Mutating a minibinder against a Chitinophaga DUF4890 protein

A tryptophan, the only one in the target's sequence, marked the binding site on this DUF4890 domain-containing protein from Chitinophaga. The site was mostly helical and mixed hydrophobic side chains with lysines and arginines. The binder was a three-helix protein of 63 residues.

Target sequence: MVLKTKTRPAFLAAFLMLITFAASAQNKAILKDSTPEQLAKMQTEWMQEKLGLSTTQTAQVYDVNLQYARKNAPLLQSTAGKRSRFKKLKALQEEKLAALGKILDADQYKNYEALRKQMLNSIKESRK

Starting binder: MMTDEEIIKKIMSLVVDIDENPDEDNLERKEEIIELAKKVPASKFSPEQNLAIIWGLAPSPKQ

Modelled complex:
């Protein structure tokens, strides 16, 4: 007597293909090699070093960096509404800066904004 | 075929071009940055580069 124990091979292969496809689609909705949590952690640790964040500020900055990494991710991966996408990214950046302004003191905030200019100036000098 | 390092260098050059031409419609430069960035693992960008890219794509008011 042979028990029908499981699915036929064709059904199993189709089932595995569906699972693989769903997982692949889910991965495209997340940053390629880094989660928003990993990016927020990296950004926060860098800011802690460069700005001299307190322990309390570090936790608060992490929450902000994580929130906006999660909001930015789908906009960076989207191809629809290109001009609208950049307007939304601008609005999110303004919100993030306002949130950071409640956490950082005036000198820390000024230094945070200056770090962008320092990077750009370094690239401009290397192009000469 | 460009290496990851060459792609990152091109992205940062585009960010500088946007910064130097604030009065232009930089939509094509911004689109190229995003399309190139999709080809490179996010972990390969330094925090400084990520900051510069985001401000280039979404400039904030000057202080």
């Amino acid at each position: 007597m042979v028990l029908k124990t499981k699915t036929r091979p064709a059904f199993l292969a189709a089932f595995l293909m569906l699972i693989t496809f769903a997982a692949s689609a889910q991965n495209k909705a997340i940053l390629k090699d880094s989660t928003p949590e990993q990016l927020a952690k990296m950004q926060t640790e860098w800011m802690q070093e460069k700005l001299g964040l307190s322990t309390t500020q570090t936790a608060q900055v992490y929450d902000v960096n994580l929130q906006y990494a999660r909001k930015n991710a789908p906009l960076l991966q989207s191809t629809a509404g290109k001009r609208s996408r950049f307007k939304k990214l601008k609005a999110l950046q303004e919100e993030k800066l306002a949130a950071l302004g409640k956490i950082l003191d005036a000198d820390q905030y000024k230094n945070y904004e200056a770090l962008r200019k320092q990077m750009l100036n370094s690239i401009k000098e290397s192009r000469k | 075929m460009m290496t990851d390092e060459e792609i990152i260098k091109k992205i940062m050059s585009l960010v500088v071009d946007i910064d130097e031409n604030p009065d232009e419609d930089n939509l094509e430069r911004k689109e190229e940055i995003i399309e190139l960035a999709k080809k490179v693992p996010a972990s390969k960008f330094s925090p400084e580069q990520n900051l510069a890219i985001i401000w280039g794509l979404a400039p904030s008011p000057k202080q």

All structures and binding effects described here were computed, and none was measured. At the start, the binder's first helix lay against target Ile123 and Arg127, its second against target Phe86, and its third against target Trp46. Each design was made from and compared with the baseline, meaning the best design up to that point.

Design 1. Lysine went in place of Pro41, a binder loop residue that grazed target Asp33. The result was a large predicted loss, and the mutation was dropped. The model could no longer place the binder with confidence. Proline restricts the backbone, so it may have mattered more for the loop's shape than for its faint contact.

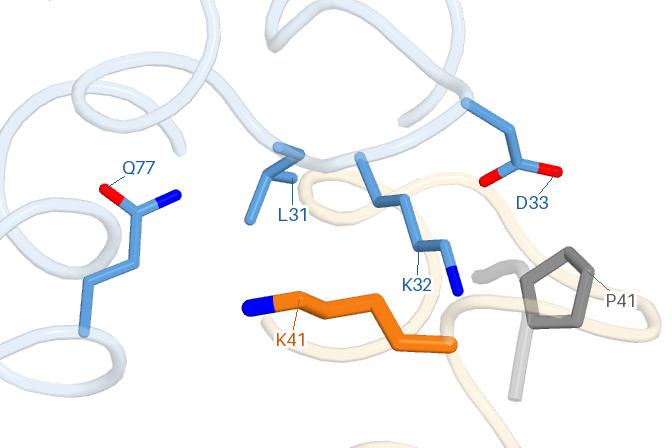
Lysine (orange) in place of Pro41 (gray), overlaid on the earlier pose, with target Leu31, Lys32, Asp33 and Gln77 in blue. In every panel, a dashed line is a polar contact in that particular model; the description keeps to bonds found in a majority of the models.

Design 2. The second helix took alanine in place of Glu35 and glutamine in place of Lys38. Glu35 had no lasting contact with the target, while Lys38 brushed target Lys32, Leu76 and Gln77. Predicted binding was essentially unchanged, so the baseline stayed. Gln38 hydrogen-bonded to the backbone of target Ile30, and binder Trp55 met target Tyr112, but these added contacts brought no evident net benefit.

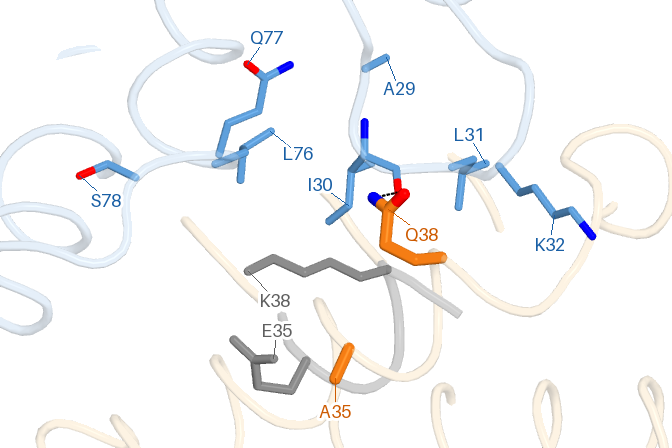
Alanine in place of Glu35 and glutamine in place of Lys38, with target Ile30, Lys32, Leu76 and Gln77.

Design 3. Tyrosine was put in place of Leu57, which lay in the third helix just within reach of target Leu76 and Phe86. By the model, this design was far less likely to bind, and leucine stayed. No reliable pose emerged. The bulkier ring and its polar hydroxyl may have fitted poorly beside that hydrophobic patch.

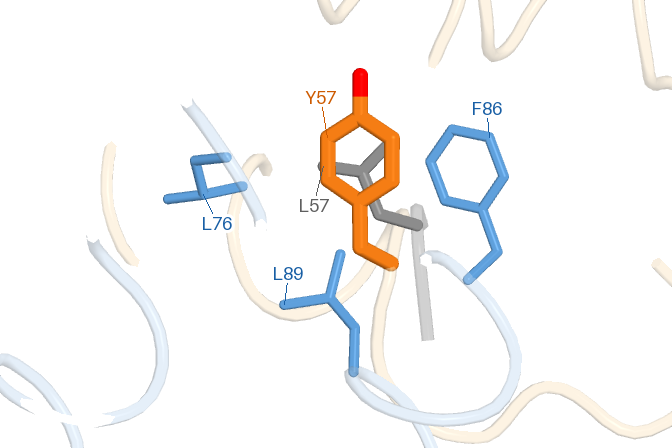
Tyrosine in place of Leu57, overlaid on the earlier pose, with target Leu76, Phe86 and Leu89.

Design 4. This design combined valine in place of Met12 with tyrosine in place of Ser43. Met12, in the first helix, rested on target Ile123; Ser43, in a loop, had no regular partner. A large predicted loss ruled out the pair. The binder's placement became uncertain. Shortening the methionine could have removed useful packing, though the loop mutation might equally have been responsible.

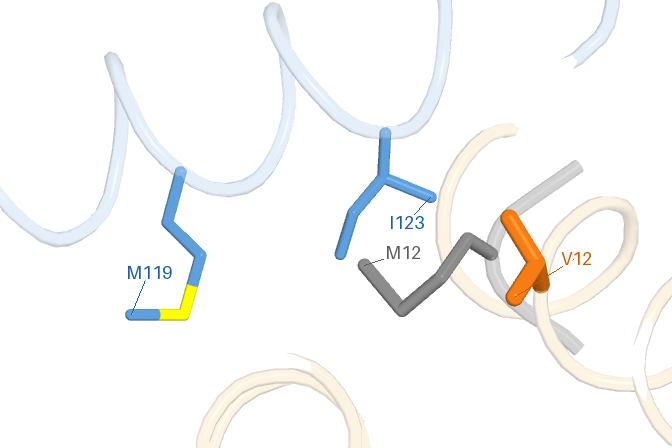
Valine in place of Met12, with target Met119 and Ile123.

Design 5. The third helix received aspartate in place of Leu51 and leucine in place of Ile53. Leu51 had leaned on target Trp46 and Arg116, whereas Ile53 made no consistent contact. The pair gave a predicted gain and became the baseline. Asp51 stayed against target Trp46 and hydrogen-bonded to target Gln43 and Tyr112, while Leu53 skimmed target Ile30 and Leu31. Farther away, binder Ser13 gained a backbone hydrogen bond with target Arg127. A carboxylate plausibly suited the amide and hydroxyl donors near the tryptophan, but neither mutation was tested alone.

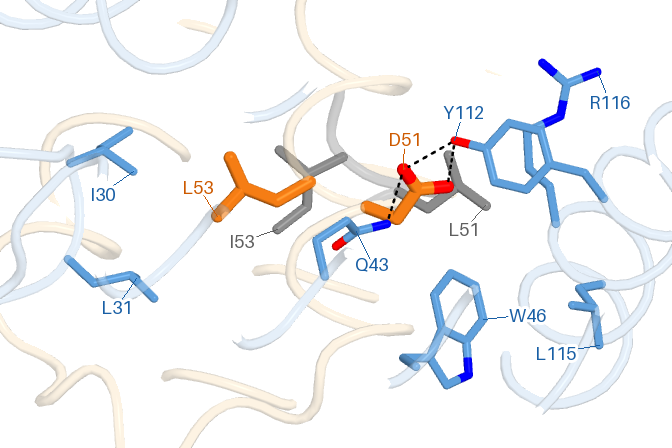
Aspartate in place of Leu51 and leucine in place of Ile53, with target Ile30, Leu31, Gln43, Trp46, Tyr112 and Arg116.

Design 6. Aspartate in place of Leu27 came with alanine in place of Gly56. Leu27, in the second helix, sat against target Arg83 and Phe86; Gly56, in the third, had no stable contact. The predicted loss was large, and neither was kept. Asp27 formed a salt bridge with target Arg83 and still met Phe86, but binder Ser13 and Glu20 lost their bonds to target Arg127. Either a charge beside the aromatic ring or crowding by the added methyl group may have shifted the binder.

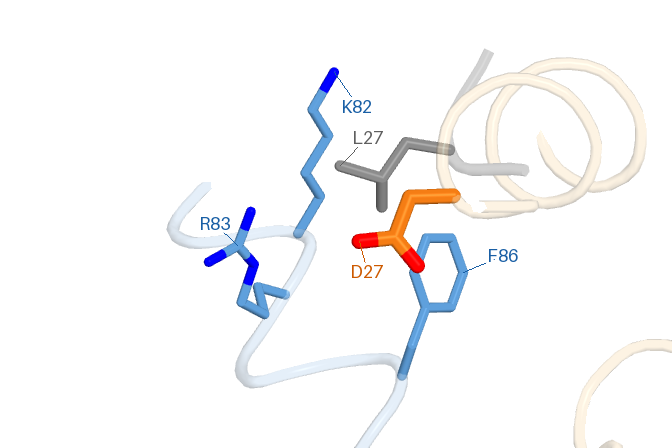
Aspartate in place of Leu27, with target Lys82, Arg83 and Phe86.

Design 7. The first helix took aspartate in place of Ser13, which hydrogen-bonded to target Arg127. The model rated this design less likely to bind, so serine remained. Asp13 made a salt bridge with that arginine, while binder Glu20 lost its own. The new acid probably competed for a partner that was already well served.

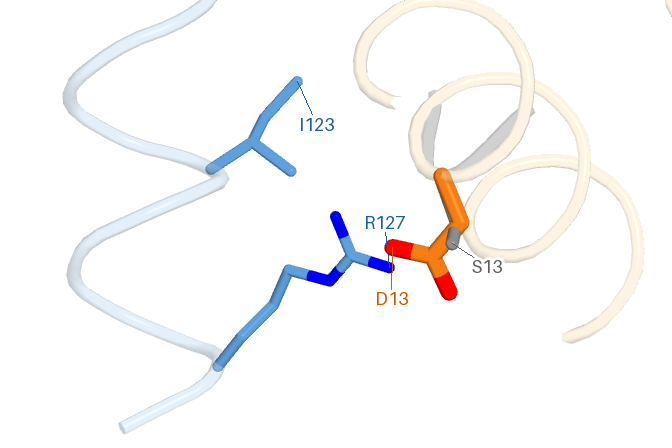
Aspartate in place of Ser13, with target Ile123 and Arg127.

Design 8. Leucine was tried in place of Pro47, which sat near the start of the third helix against target Met42 and Trp46. A predicted loss left the baseline as it was. Leu47 kept those partners and reached target Glu45, but binder Asp51 no longer packed against target Tyr112. Proline often suits the first turn of a helix, and its rigidity may have been worth more than the extra reach.

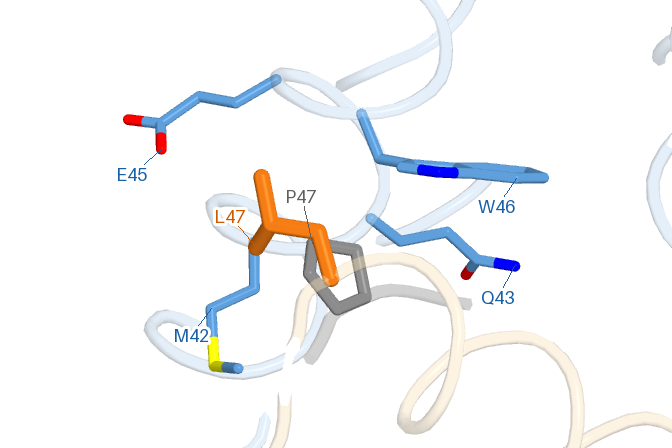
Leucine in place of Pro47, with target Met42, Gln43, Glu45 and Trp46.

Design 9. Leucine went in place of Pro59, a loop residue after the third helix that lightly touched target Lys90. This design was more likely to bind, by the model, and was carried forward. Leu59 itself found no lasting partner. Elsewhere, binder Asp51 gained a salt bridge with target Arg116 and binder Glu48 a hydrogen bond to target Trp46, although binder Ala58 and Ser60 gave up contacts. The benefit seemed indirect, perhaps from a freer backbone letting the helix settle.

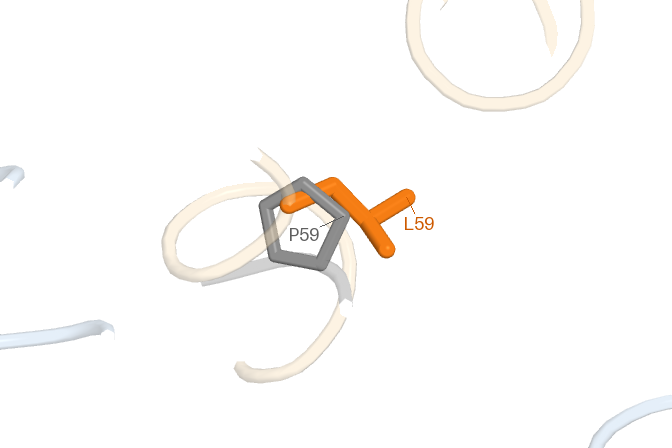
Leucine in place of Pro59, with no target residue near enough to draw.

Design 10. Aspartate was put in place of Val40, a loop residue whose backbone hydrogen-bonded to that of target Lys32. It brought a large predicted loss and was discarded. Asp40 did not keep the bond, and binder Ala37 and Ala42 came away from target Ile30 and Leu31, respectively. Valine's hydrophobic side chain probably helped hold the loop where its backbone could pair with the target's.

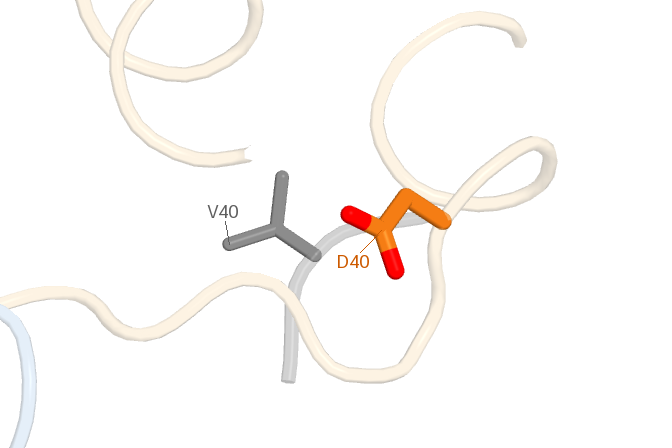
Aspartate in place of Val40, with the old binder overlaid on the new pose and no target residue near enough to draw.

Design 11. This design had tryptophan in place of Pro47, the neighbor of target Met42 and Trp46. The outcome was a predicted loss, and proline was retained. Despite its size, Trp47 touched only the same residues, so it may have sacrificed proline's backbone constraint for little in return.

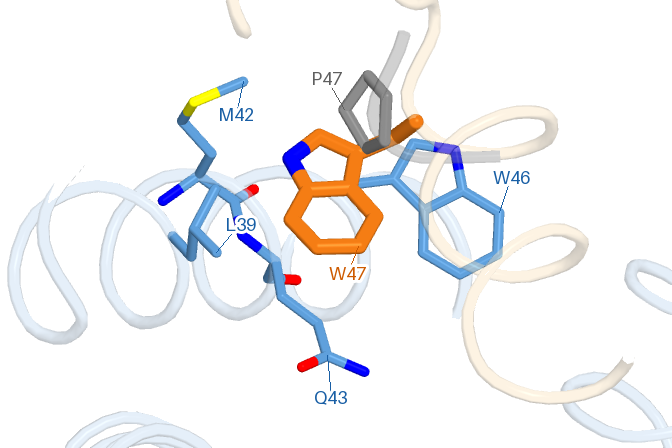
Tryptophan in place of Pro47, with target Leu39, Met42, Gln43 and Trp46.

Design 12. The loop before the third helix took tryptophan in place of Phe45, which rested on target Leu31. A predicted gain made this the new baseline. Trp45 kept that contact; binder Pro47 now reached target Gln43, while binder Ala42 eased off Leu31. The broader ring may have covered the target leucine better or steadied the loop, though the contacts alone did not settle why it helped.

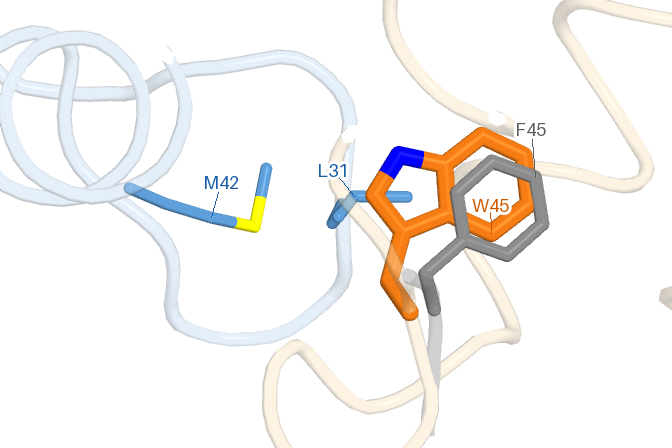
Tryptophan in place of Phe45, with target Leu31 and Met42.

Design 13. Tyrosine in place of Leu27 was paired with leucine in place of Val40. Leu27 lay against target Lys82, Arg83 and Phe86, and Val40 shared its backbone hydrogen bond with target Lys32. The model judged the design much less likely to bind, and both mutations were dropped. The new residues preserved those contacts, and Leu40 added target Leu31. However, binder Glu31, Glu48 and Asn50 lost interactions, suggesting that extra bulk at one or both positions disturbed the wider fit.

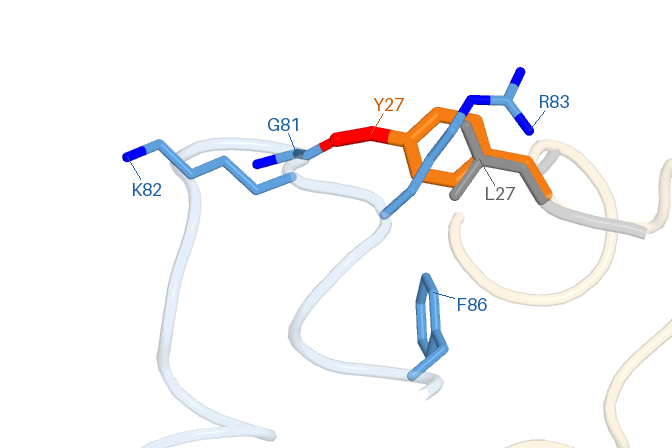
Tyrosine in place of Leu27, with target Lys82, Arg83 and Phe86.

Design 14. Glutamine went in place of Asp25, a loop residue salt-bridged to target Arg83. A large predicted loss followed, so aspartate stayed. Neutral Gln25 had no persistent target contact, and some packing was lost in every binder helix. The charge pair had likely anchored this end of the binder.

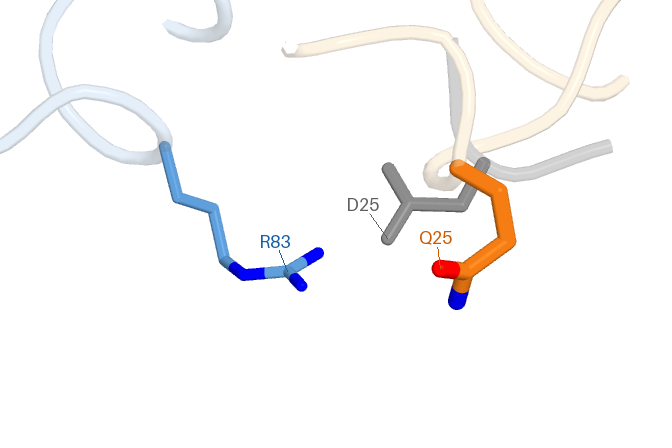
Glutamine in place of Asp25, with target Arg83.

Design 15. The third helix received arginine in place of Ala52 and leucine in place of Ala58. Ala52 had just reached target Met119 and Leu120, and Ala58 sat against target Gln93. The pair was set aside after a large predicted loss. Arg52 pressed on target Met119 and Leu58 on target Leu89, while binder Met12, Ser13 and Glu20 lost contacts. One or both larger side chains may have nudged the first helix out of position.

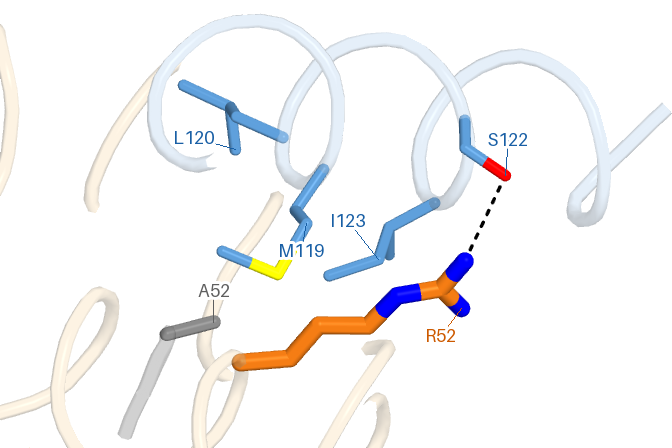
Arginine in place of Ala52, with target Met119, Leu120 and Ile123.

Design 16. Isoleucine was tried in place of Pro47, which by now touched target Met42, Gln43 and Trp46. By the model, binding became far less likely, and the baseline held. Ile47 kept those neighbors, yet binder Met12, Ser13 and Ile34 lost contacts elsewhere. As with leucine and tryptophan, a larger hydrophobic residue apparently could not reproduce proline's compact, fixed geometry.

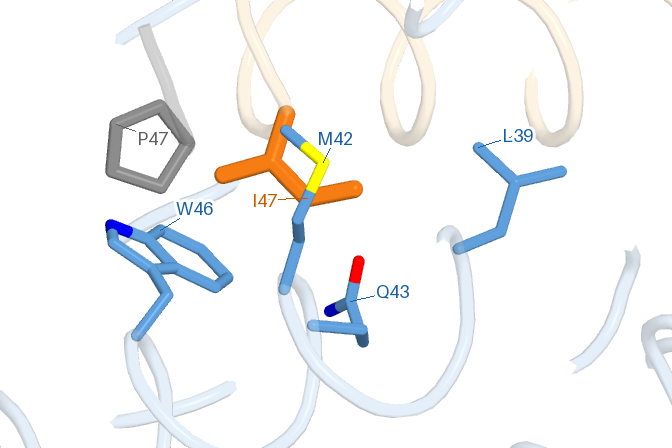
Isoleucine in place of Pro47, with target Leu39, Met42, Gln43 and Trp46.

Design 17. The second helix took tryptophan in place of Ile34, which lay among target Ile30, Leu76 and Phe86. The mutation caused a large predicted loss and was not kept. Trp34 retained those partners and added target Arg85, but the hydrogen bonds from binder Val40 to target Lys32 and from binder Glu48 to target Trp46 disappeared. The large ring probably acted as a wedge.

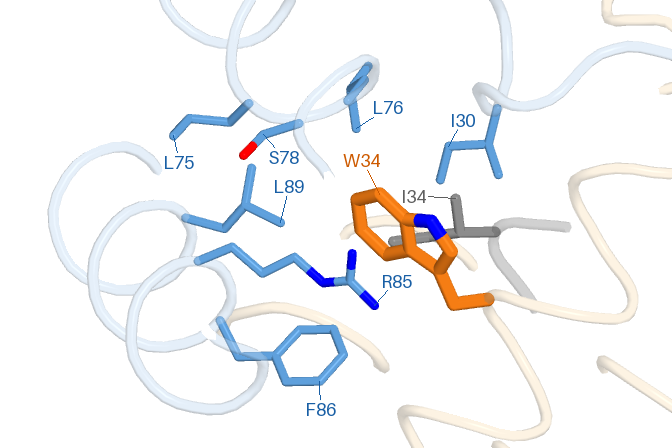
Tryptophan in place of Ile34, with target Ile30, Leu76, Arg85 and Phe86.

Design 18. Glycine was put in place of Ala42, a loop residue in glancing contact with target Leu31, Lys32, Ser34 and Gln38. This design was far less likely to bind, by the model, and alanine remained. Gly42 gained a backbone hydrogen bond with target Lys32, but binder Pro47 and Asn50 parted from target Gln43. Glycine's flexibility may have loosened the loop leading into the third helix.

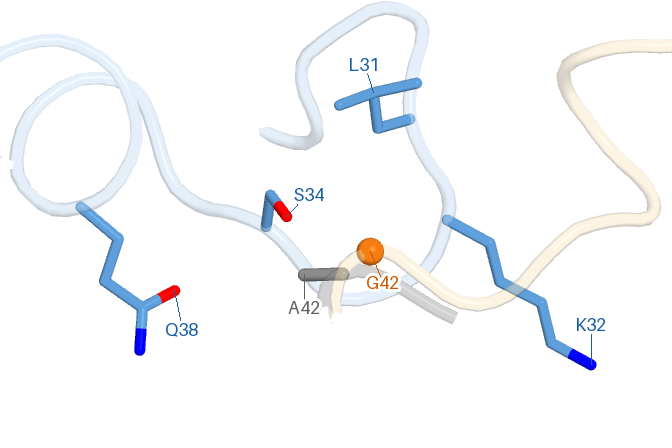
Glycine in place of Ala42, with target Leu31, Lys32, Ser34 and Gln38.

The best overall was design 12, a large predicted gain over the start. It carried tryptophan in place of Phe45, aspartate in place of Leu51, leucine in place of Ile53 and leucine in place of Pro59.

Final binder: MMTDEEIIKKIMSLVVDIDENPDEDNLERKEEIIELAKKVPASKWSPEQNDALIWGLALSPKQ

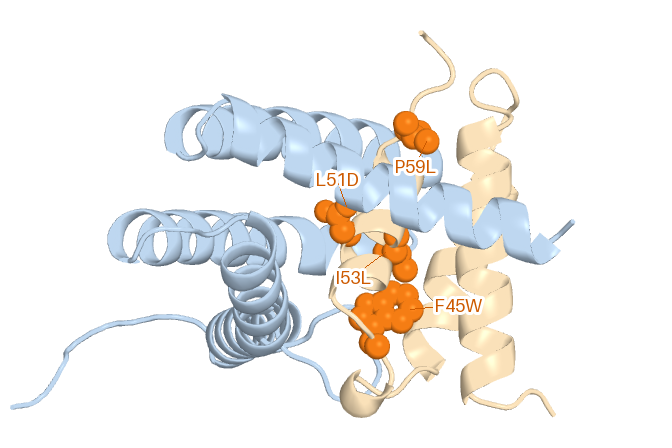
The final complex, with the target pale blue, the binder pale orange and the side chains that differed from the start as orange spheres.

Against this target, the predictions favored acidic side chains facing its basic residues: binder Asp17 and Glu20 at target Arg127, Asp19 at target Lys124, Asp25 at target Arg83 and Glu31 at target Lys82. Around target Trp46, they favored proline at binder position 47, with polar partners Glu48 and Asp51. The latter also engaged target Tyr112 and Arg116, although its gain could not be separated from that of binder Leu53.

The favored hydrophobic contacts were mostly of moderate size: binder Met12 and Val16 on target Ile123, and binder Leu27 and Ile34 on target Phe86. The model preferred a broad ring at binder position 45, over target Leu31, and leucine to proline at position 59. It also favored keeping binder Val40, Pro41 and Ala42, in the loop that paired with the backbone of target Lys32.

The predictions argued against adding charge or flexibility to that loop, enlarging binder residues 34, 47 or 57, neutralizing binder Asp25, or placing another acid at position 13. Mutations at binder positions 12, 27, 52 and 58 deserved caution too, though they were tested only in pairs. New local contacts often came with a predicted loss when established ones gave way elsewhere.